# Substitutions in a nanobody against HdeA

The target is HdeA, an acid stress chaperone from Enterobacterales. The site spans helical stretches and a short loop, where acidic side chains mingle with nonpolar ones.

Target sequence: MKKTLFTSIIVMSLMSASAFAATNAKPVSQWTCEDFLAIDDAFYPTAIGAAEIITQKGKVEDPTLDISGIETSTPLIVEACEKAPKESFIQKVEAHLKKM

Starting nanobody: QVQLVESGGGLVQPGGSLRLSCAASGFDFSKHAMNWVRQPPGKGLEWVSDIRAYTDSKTYADSVEGRFTIIRDNDKKMVYLQMTSLKTEDTAVYYCARGGAGRGPDERLLFLDYEGQGTQVTVSS

Backbone model:
Amino acid sequence: MKKTLFTSIIVMSLMSASAFAATNAKPVSQWTCEDFLAIDDAFYPTAIGAAEIITQKGKVEDPTLDISGIETSTPLIVEACEKAPKESFIQKVEAHLKKM
Amino acid sequence: QVQLVESGGGLVQPGGSLRLSCAASGFDFSKHAMNWVRQPPGKGLEWVSDIRAYTDSKTYADSVEGRFTIIRDNDKKMVYLQMTSLKTEDTAVYYCARGGAGRGPDERLLFLDYEGQGTQVTVSS
């Protein structure tokens, strides 16, 4: 019998591009903490970095990323978002960056 | 090379306890949500539990809540499943898996990107 277990998960992994591109059409500036928490954990620093750039808009002509600062703050921002799922993600990130 | 190696399965009686282990290597373990999934005989995969990367927040399938505990150890790159009050319905091959997109139990299976070889748990009198 060669009817192997369909590791349908591998096939679904080939559809991962659609998971990143199509299902998250909401602008990051409009995300609640719930929206942020629903993404893959591995991309939490990426989303926080995007939020960092957004909060610099109109304040800095050529914004920068503090990658090590993002990594350090990621657990704290995730925890803050878990406690306040309905609040603005961008405002949560901005509040945390001011403490740094 | 990503590897997930499960161990700790075996034969136990109903009401018994068992602790499954998963050794992870080849990726930045502390940055990924980890899961246990299982495949009962003649059935498809079932999501059992996950543990989040950054806050160690845990969720469980209704059928195991209160009986199973997921634990992670980032220093040792290990995930455990402590199982108690085992039932014959818990008989399955148990897989450790990586991934975290899609928060509902059914959606979690769609976003798992690596699984180990599995470990057999048999609950039988």
């Amino acid at each position: 019998m060669k009817k192997t277990l369909f590791t349908s998960i591998i096939v679904m992994s080939l559809m991962s591009a659609s998971a990143f591109a199509a299902t998250n059409a909401k602008p990051v500036s409009q995300w609640t903490c719930e929206d942020f928490l629903a993404i893959d954990d591995a991309f939490y620093p990426t989303a926080i970095g995007a939020a960092e750039i957004i909060t610099q808009k109109g304040k800095v002509e050529d914004p920068t990323l503090d990658i090590s600062g993002i990594e350090t703050s990621t657990p704290l921002i995730v925890e803050a978002c878990e406690k306040a799922p309905k609040e603005s993600f961008i405002q949560k990130v901005e509040a945390h960056l001011k403490k740094m | 090379q990503v590897q997930l190696v499960e161990s700790g399965g075996g034969l136990v009686q109903p009401g018994g306890s068992l602790r499954l282990s998963c050794a992870a290597s080849g990726f930045d373990f502390s940055k990924h949500a980890m899961n246990w999934v299982r495949q009962p005989p003649g059935k498809g995969l079932e999501w059992v539990s996950d543990i989040r990367a950054y806050t160690d927040s845990k969720t469980y399938a209704d059928s195991v809540e209160g009986r199973f505990t997921i634990i992670r150890d980032n220093d040792k790159k290990m995930v455990y499943l402590q199982m108690t009050s085992l039932k014959t319905e818990d008989t399955a091959v148990y897989y450790c898996a990586r991934g975290g997109a899609g928060r509902g139990p059914d959606e979690r299976l769609l976003f798992l990107d690596y699984e180990g070889q599995g470990t057999q748990v048999t609950v039988s009198s």

All structures and binding changes here are computed predictions, not measurements. Residues are numbered sequentially along each chain, without an antibody numbering scheme. Every substitution is made in the binder, on the running best, which is initially the starting nanobody.

## 1. Y54R

Q: Binder Y54, in CDR2, rests against target Y44, P45, T74, P75 and V78. Would you expect Y54R to loosen the hold?

A: Yes, the predicted hold loosens. No reliable pose emerges, but a charged side chain probably suits this largely nonpolar patch poorly.

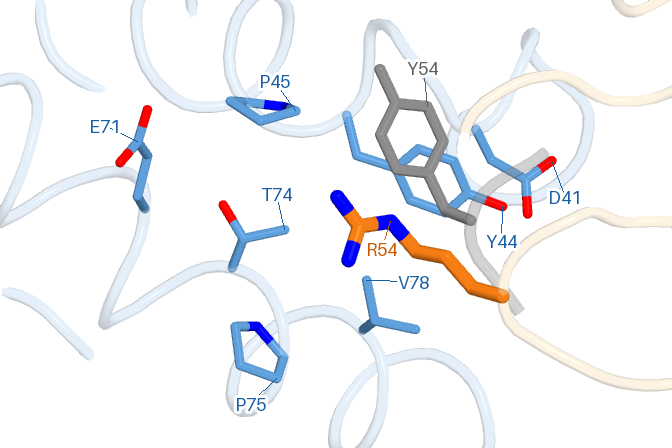
Y54R (old side chain gray, new orange) with target D41, Y44, P45, E71, T74, P75 and V78 (blue). Dashes in these pictures mark polar contacts in a single prediction; the text goes by what most predictions agree on, which may be fewer bonds.

## 2. H32E

Q: Binder H32, in CDR1, grazes target A42. What is the impact of H32E on binding strength?

A: Predicted strength decreases, and the binder's placement becomes uncertain. So faint a contact explains little, though the acidic site may repel glutamate.

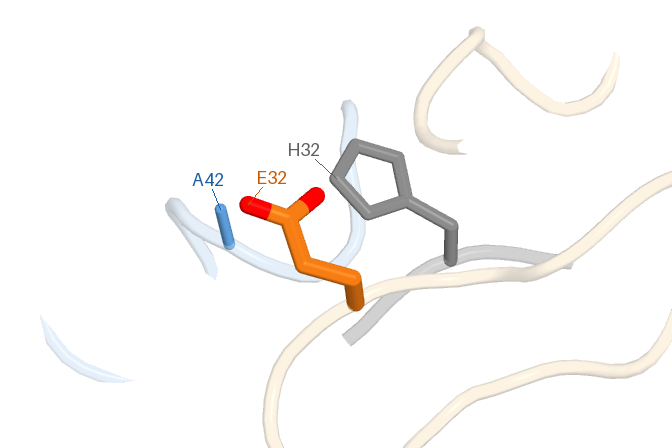
H32E with target A42.

## 3. Y54L

Q: Y54L replaces the binder's ring on the patch around target P45 and P75. How does its affinity compare with the running best?

A: It is predicted to fall short, with no dependable pose. Leucine is nonpolar, so hydrophobicity alone seems insufficient.

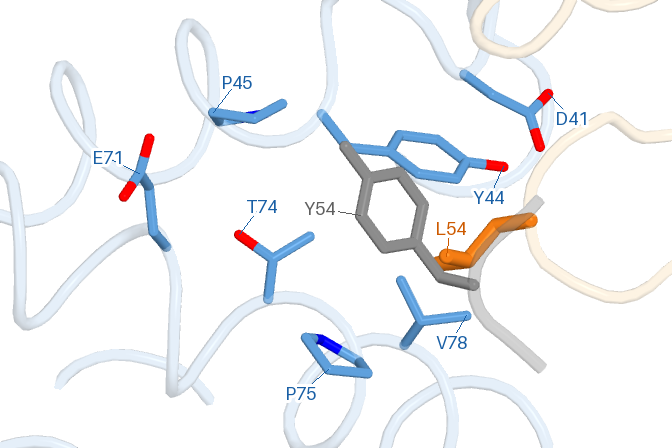
Y54L with target D41, Y44, P45, E71, T74, P75 and V78.

## 4. F111R

Q: Binder F111, in CDR3, leans on target A19. Would you expect F111R to loosen the hold?

A: No, the modelled hold tightens, and F111R is carried forward. The binder shifts: its R111 meets target F20, its A101 meets target I39, and its D113 nears the like-charged target D40. Shedding the ring may allow a better overall fit.

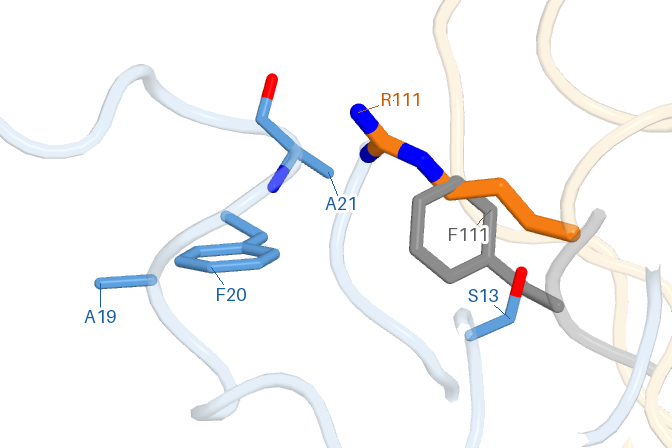
F111R with target S13, A19, F20 and A21.

## 5. D106E

Q: Binder D106, in CDR3, has no lasting target contact. How does D106E affect binding strength?

A: Predicted strength is about the same, so the running best stays. In a shifted pose, binder R52 meets target Y44 and trades its salt bridge from target D41 to E82, while binder D113 leaves target D40. These changes may balance out.

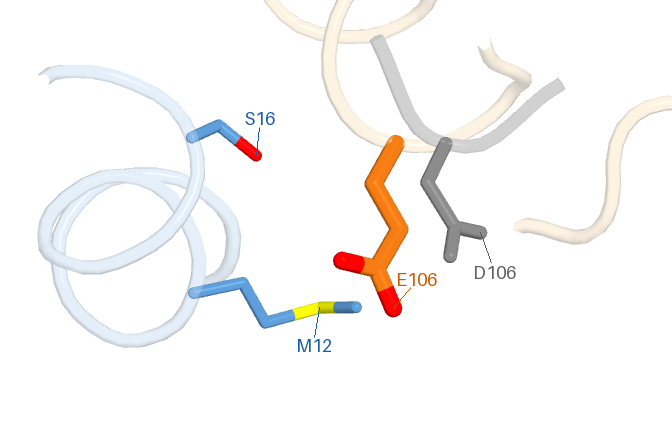
D106E with target M12 and S16, the old binder overlaid on the new pose.

## 6. Y54N

Q: Binder Y54 now covers target Y44, P45, T74 and P75. How does the Y54N mutant compare with the running best?

A: Its predicted affinity falls far short, and no trustworthy pose appears. Asparagine is probably too small and polar to replace the ring.

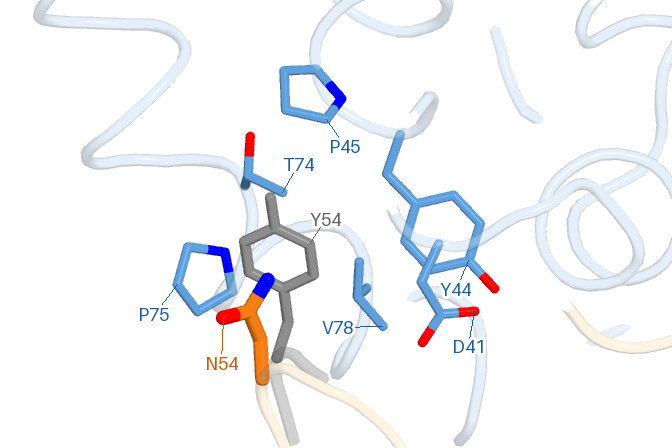
Y54N overlaid on the earlier pose, with target D41, Y44, P45, T74, P75 and V78.

## 7. R52L

Q: Binder R52, in CDR2, forms a salt bridge with target D41 and a hydrogen bond to target Y44. Would R52L loosen the hold?

A: Yes, the predicted hold loosens greatly, leaving the pose unresolved. Leucine's side chain can make neither bond, which likely explains the loss.

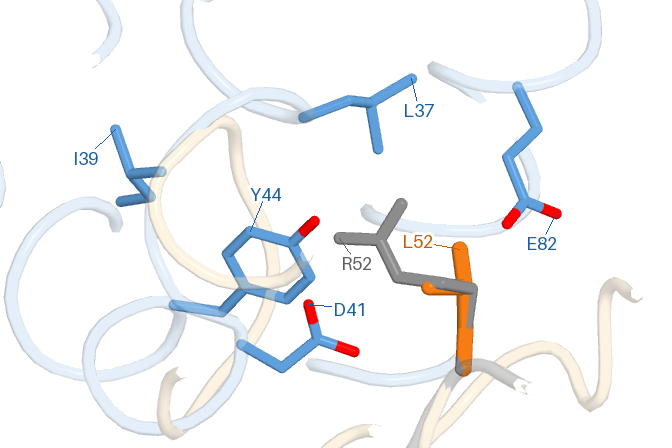
R52L overlaid on the earlier pose, with target L37, I39, D41, Y44 and E82.

## 8. R111N

Q: Binder R111 lies against target F20. What does R111N do to binding strength?

A: Computed strength is essentially unaffected, and R111 stays. The pose shifts and N111 has no stable partner, suggesting that the contact with target F20 is dispensable.

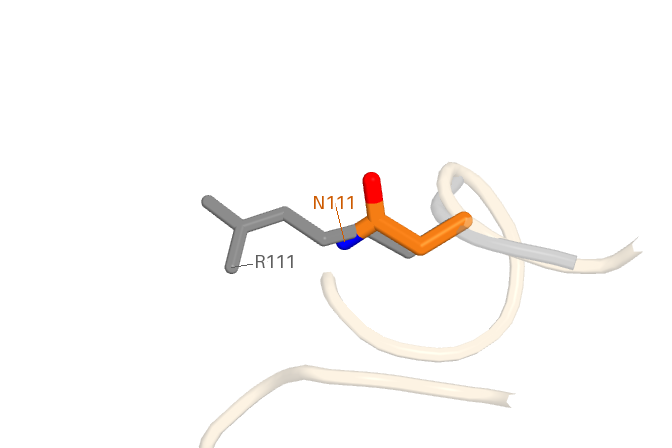
R111N, with the old binder overlaid on the new pose and no target residue close enough to draw.

## 9. Y54K

Q: Y54K puts lysine where the binder's ring meets target Y44, P45, T74 and P75. How does this mutant compare in affinity?

A: It is predicted to fall far below the running best and cannot be placed reliably. Like arginine, lysine probably brings charge where broad, neutral packing fits better.

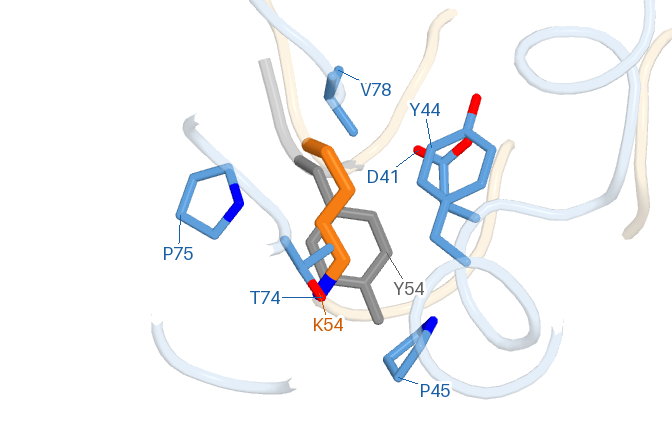
Y54K with target D41, Y44, P45, T74, P75 and V78.

## 10. R98F

Q: Binder R98, at the base of CDR3, makes no consistent target contact. Would you expect R98F to loosen the hold?

A: Yes, the modelled hold loosens. F98 also lacks a steady partner, while a shift brings binder Y54 against target D41. These contacts do not explain the loss.

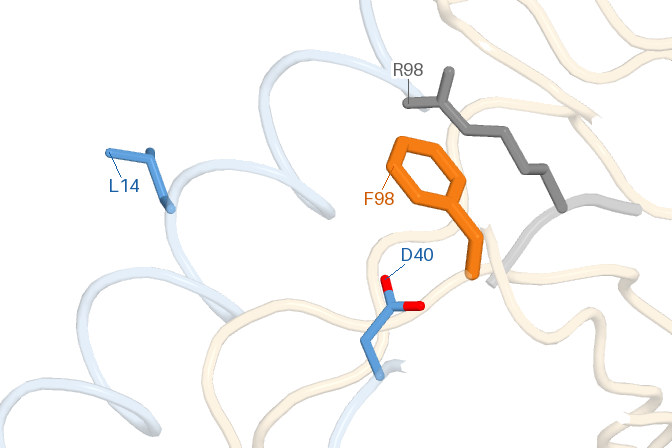
R98F with target L14 and D40.

## 11. T55R and S57Y

Q: Binder T55 sits against target V78, E79 and E82, and both it and binder S57 hydrogen-bond to E82. What is the impact of T55R with S57Y?

A: Predicted binding strength drops sharply, without a credible pose. Bulky replacements may disrupt the short hydroxyl bonds, though neither substitution can be blamed alone.

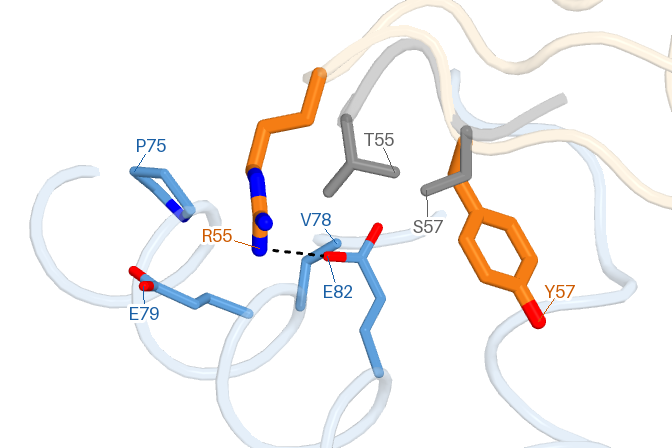
T55R and S57Y with target P75, V78, E79 and E82.

## 12. D113L

Q: Binder D113, in CDR3, lies near target D40, another negative charge. How does D113L compare with the running best?

A: Its computed affinity falls short. The pose moves, and L113 has no lasting target contact. Removing a repulsion might be expected to help, so the contacts leave this unexplained.

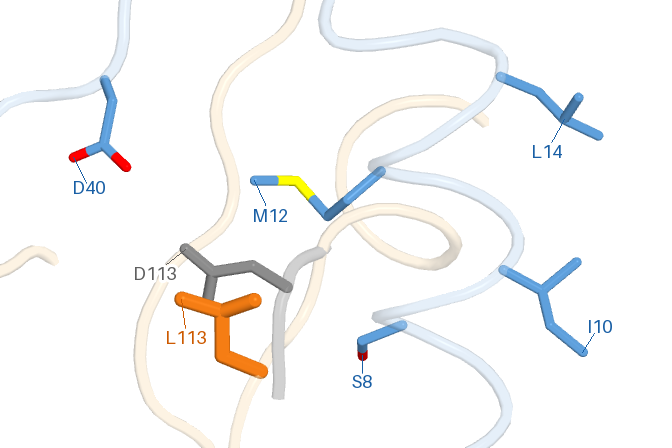
D113L with target S8, I10, M12, L14 and D40.

## 13. A53K and G102W

Q: Binder A53 touches target D41 and hydrogen-bonds to it through the backbone, while binder G102 bonds backbone to backbone with target A38. Would A53K with G102W loosen the hold?

A: Yes, the predicted hold is far looser, and the placement is doubtful. Either larger side chain could obstruct a close backbone approach.

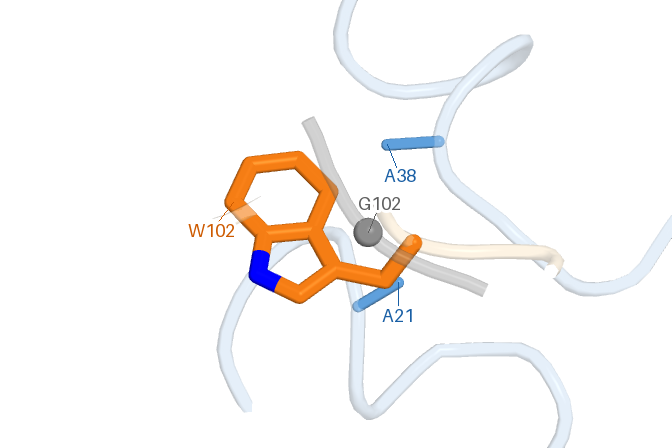
G102W overlaid on the earlier pose, with target A21 and A38.

## 14. A33S and R111Y

Q: Binder A33 nestles against target D41, and binder R111 against target F20. How do A33S and R111Y together affect binding strength?

A: Modelled strength decreases steeply, with no reliable pose. The added hydroxyl may disturb a close fit, or a ring may again be unfavorable at 111; the effects cannot be separated.

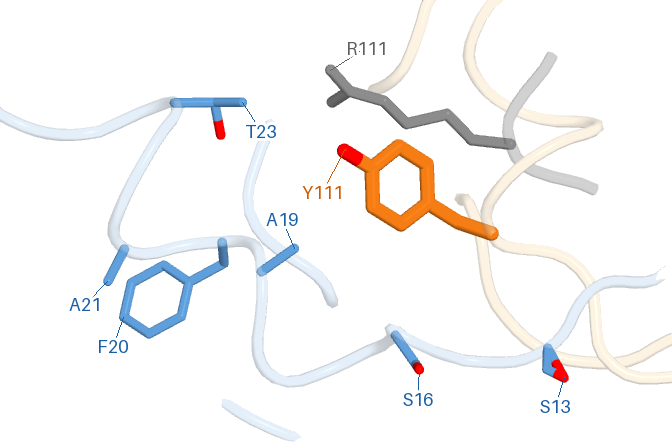
R111Y with target S13, S16, A19, F20, A21 and T23.

## 15. A53R

Q: Binder A53 holds target D41 through packing and a backbone hydrogen bond. How does A53R compare with the running best?

A: Its predicted affinity falls far short, and the pose is uncertain. Despite the acidic neighbor, there is probably too little room for a long, positive side chain.

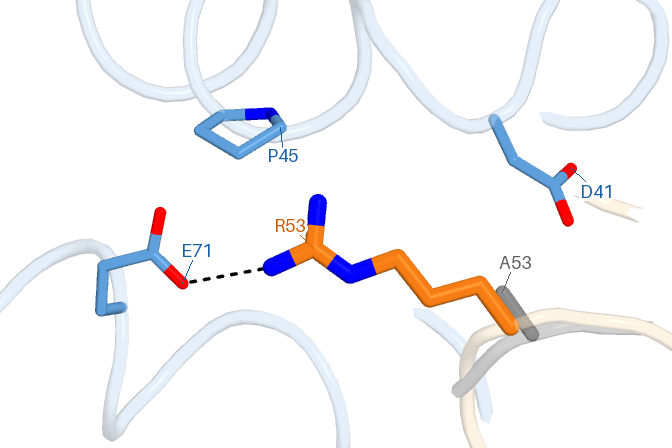
A53R with target D41, P45 and E71.

## 16. A101G

Q: Binder A101, in CDR3, rests on target I39. Would you expect A101G to loosen the hold?

A: No, the predicted hold tightens, and A101G joins the running best. G101 only brushes target A38, I39 and D40. In the shifted pose, binder R52 lies against target L37, Y44 and E82 and loses its salt bridge to target D41, while binder D113 leaves target D40. Glycine's small size or flexibility may let the interface settle better.

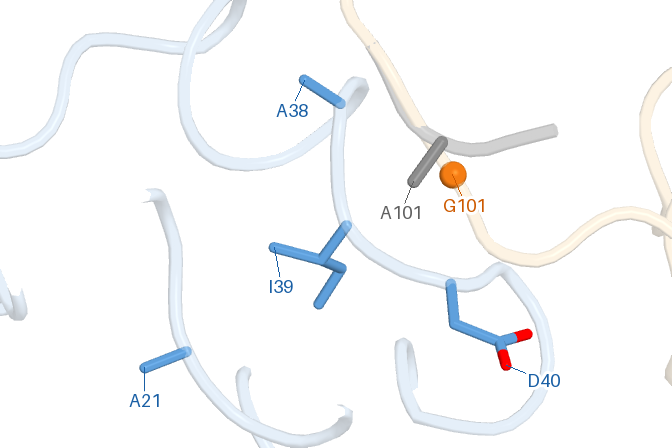
A101G with target A21, A38, I39 and D40.

## 17. R52Y

Q: Binder R52 now lies along target L37, Y44 and E82, with a hydrogen bond to Y44 and a salt bridge to E82. What is the impact of R52Y?

A: Computed binding strength decreases greatly, and no convincing pose forms. Tyrosine, like leucine, lacks the positive charge that this position seems to need.

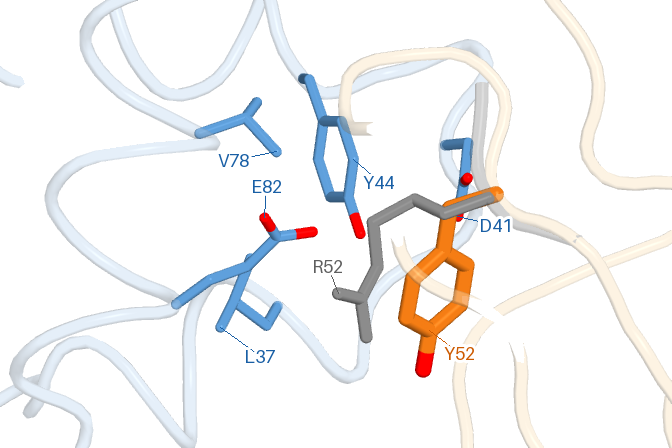
R52Y overlaid on the earlier pose, with target L37, D41, Y44, V78 and E82.

## 18. Y54L

Q: Binder Y54 still covers target Y44, P45, T74 and P75. With F111R and A101G present, how does Y54L compare?

A: Its predicted affinity falls far short of the running best, with the pose unresolved. Leucine apparently cannot reproduce the tyrosine's fit in either background.

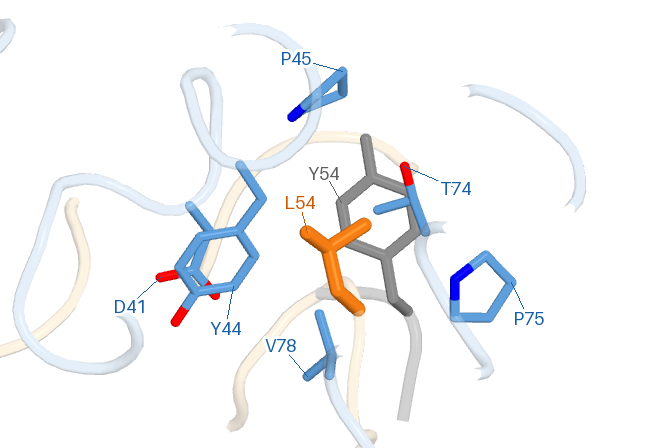
Y54L overlaid on the earlier pose, with target D41, Y44, P45, T74, P75 and V78.

## 19. K58T and D106E

Q: Neither binder K58, at the edge of CDR2, nor binder D106 touches the target consistently. Would K58T with D106E loosen the hold?

A: No, the modelled hold tightens, and both are kept. The pose shifts, but neither new residue finds a steady partner, so contacts do not explain the gain. D106E alone is neutral in an earlier background, and K58T is never tested alone.

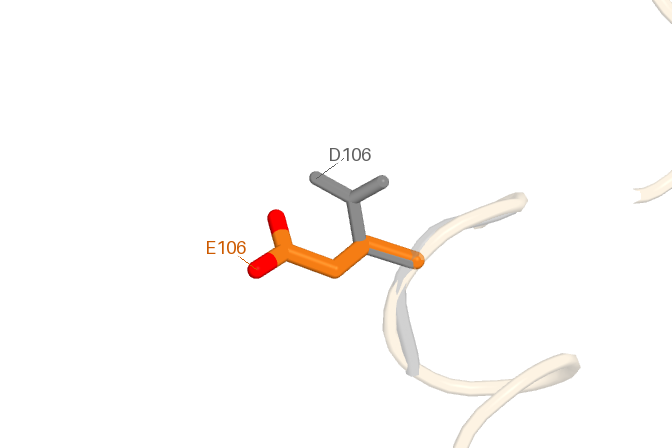
D106E, with no target residue close enough to draw.

## What the predictions favor

The best design carries K58T, A101G, D106E and F111R, and is predicted to bind far better than the start, with a confidently modelled interface.

Final nanobody: QVQLVESGGGLVQPGGSLRLSCAASGFDFSKHAMNWVRQPPGKGLEWVSDIRAYTDSTTYADSVEGRFTIIRDNDKKMVYLQMTSLKTEDTAVYYCARGGGGRGPEERLLRLDYEGQGTQVTVSS

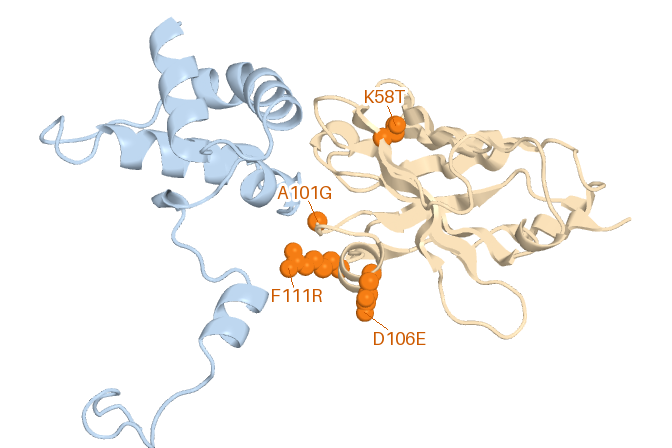
The final complex, with the target pale blue, the binder pale orange and side chains that differ from the start as orange spheres.

The predictions favor an interface built around the binder's CDR2. Arginine at 52 reaches target Y44 and E82, and tyrosine at 54 covers target Y44, P45, T74 and P75. Small residues at 33 and 53 fit against target D41, and short hydroxyl side chains at 55 and 57 bond to target E82.

Around this core, binder K31 and G102 make backbone hydrogen bonds with target A42 and A38 respectively, and binder R103 forms a salt bridge with target D35. Glycine is favored over alanine at binder position 101, and either arginine or asparagine serves at 111. The evidence for positions 33, 55, 57 and 102 comes only from paired substitutions.

The predictions argue against replacing binder R52 or Y54, crowding the close backbone contacts, adding an acid at 32, or putting hydrophobic residues at 98 or 113. Although the site is acidic, they do not favor positive charge at binder positions 53 or 54, where fit seems to matter more.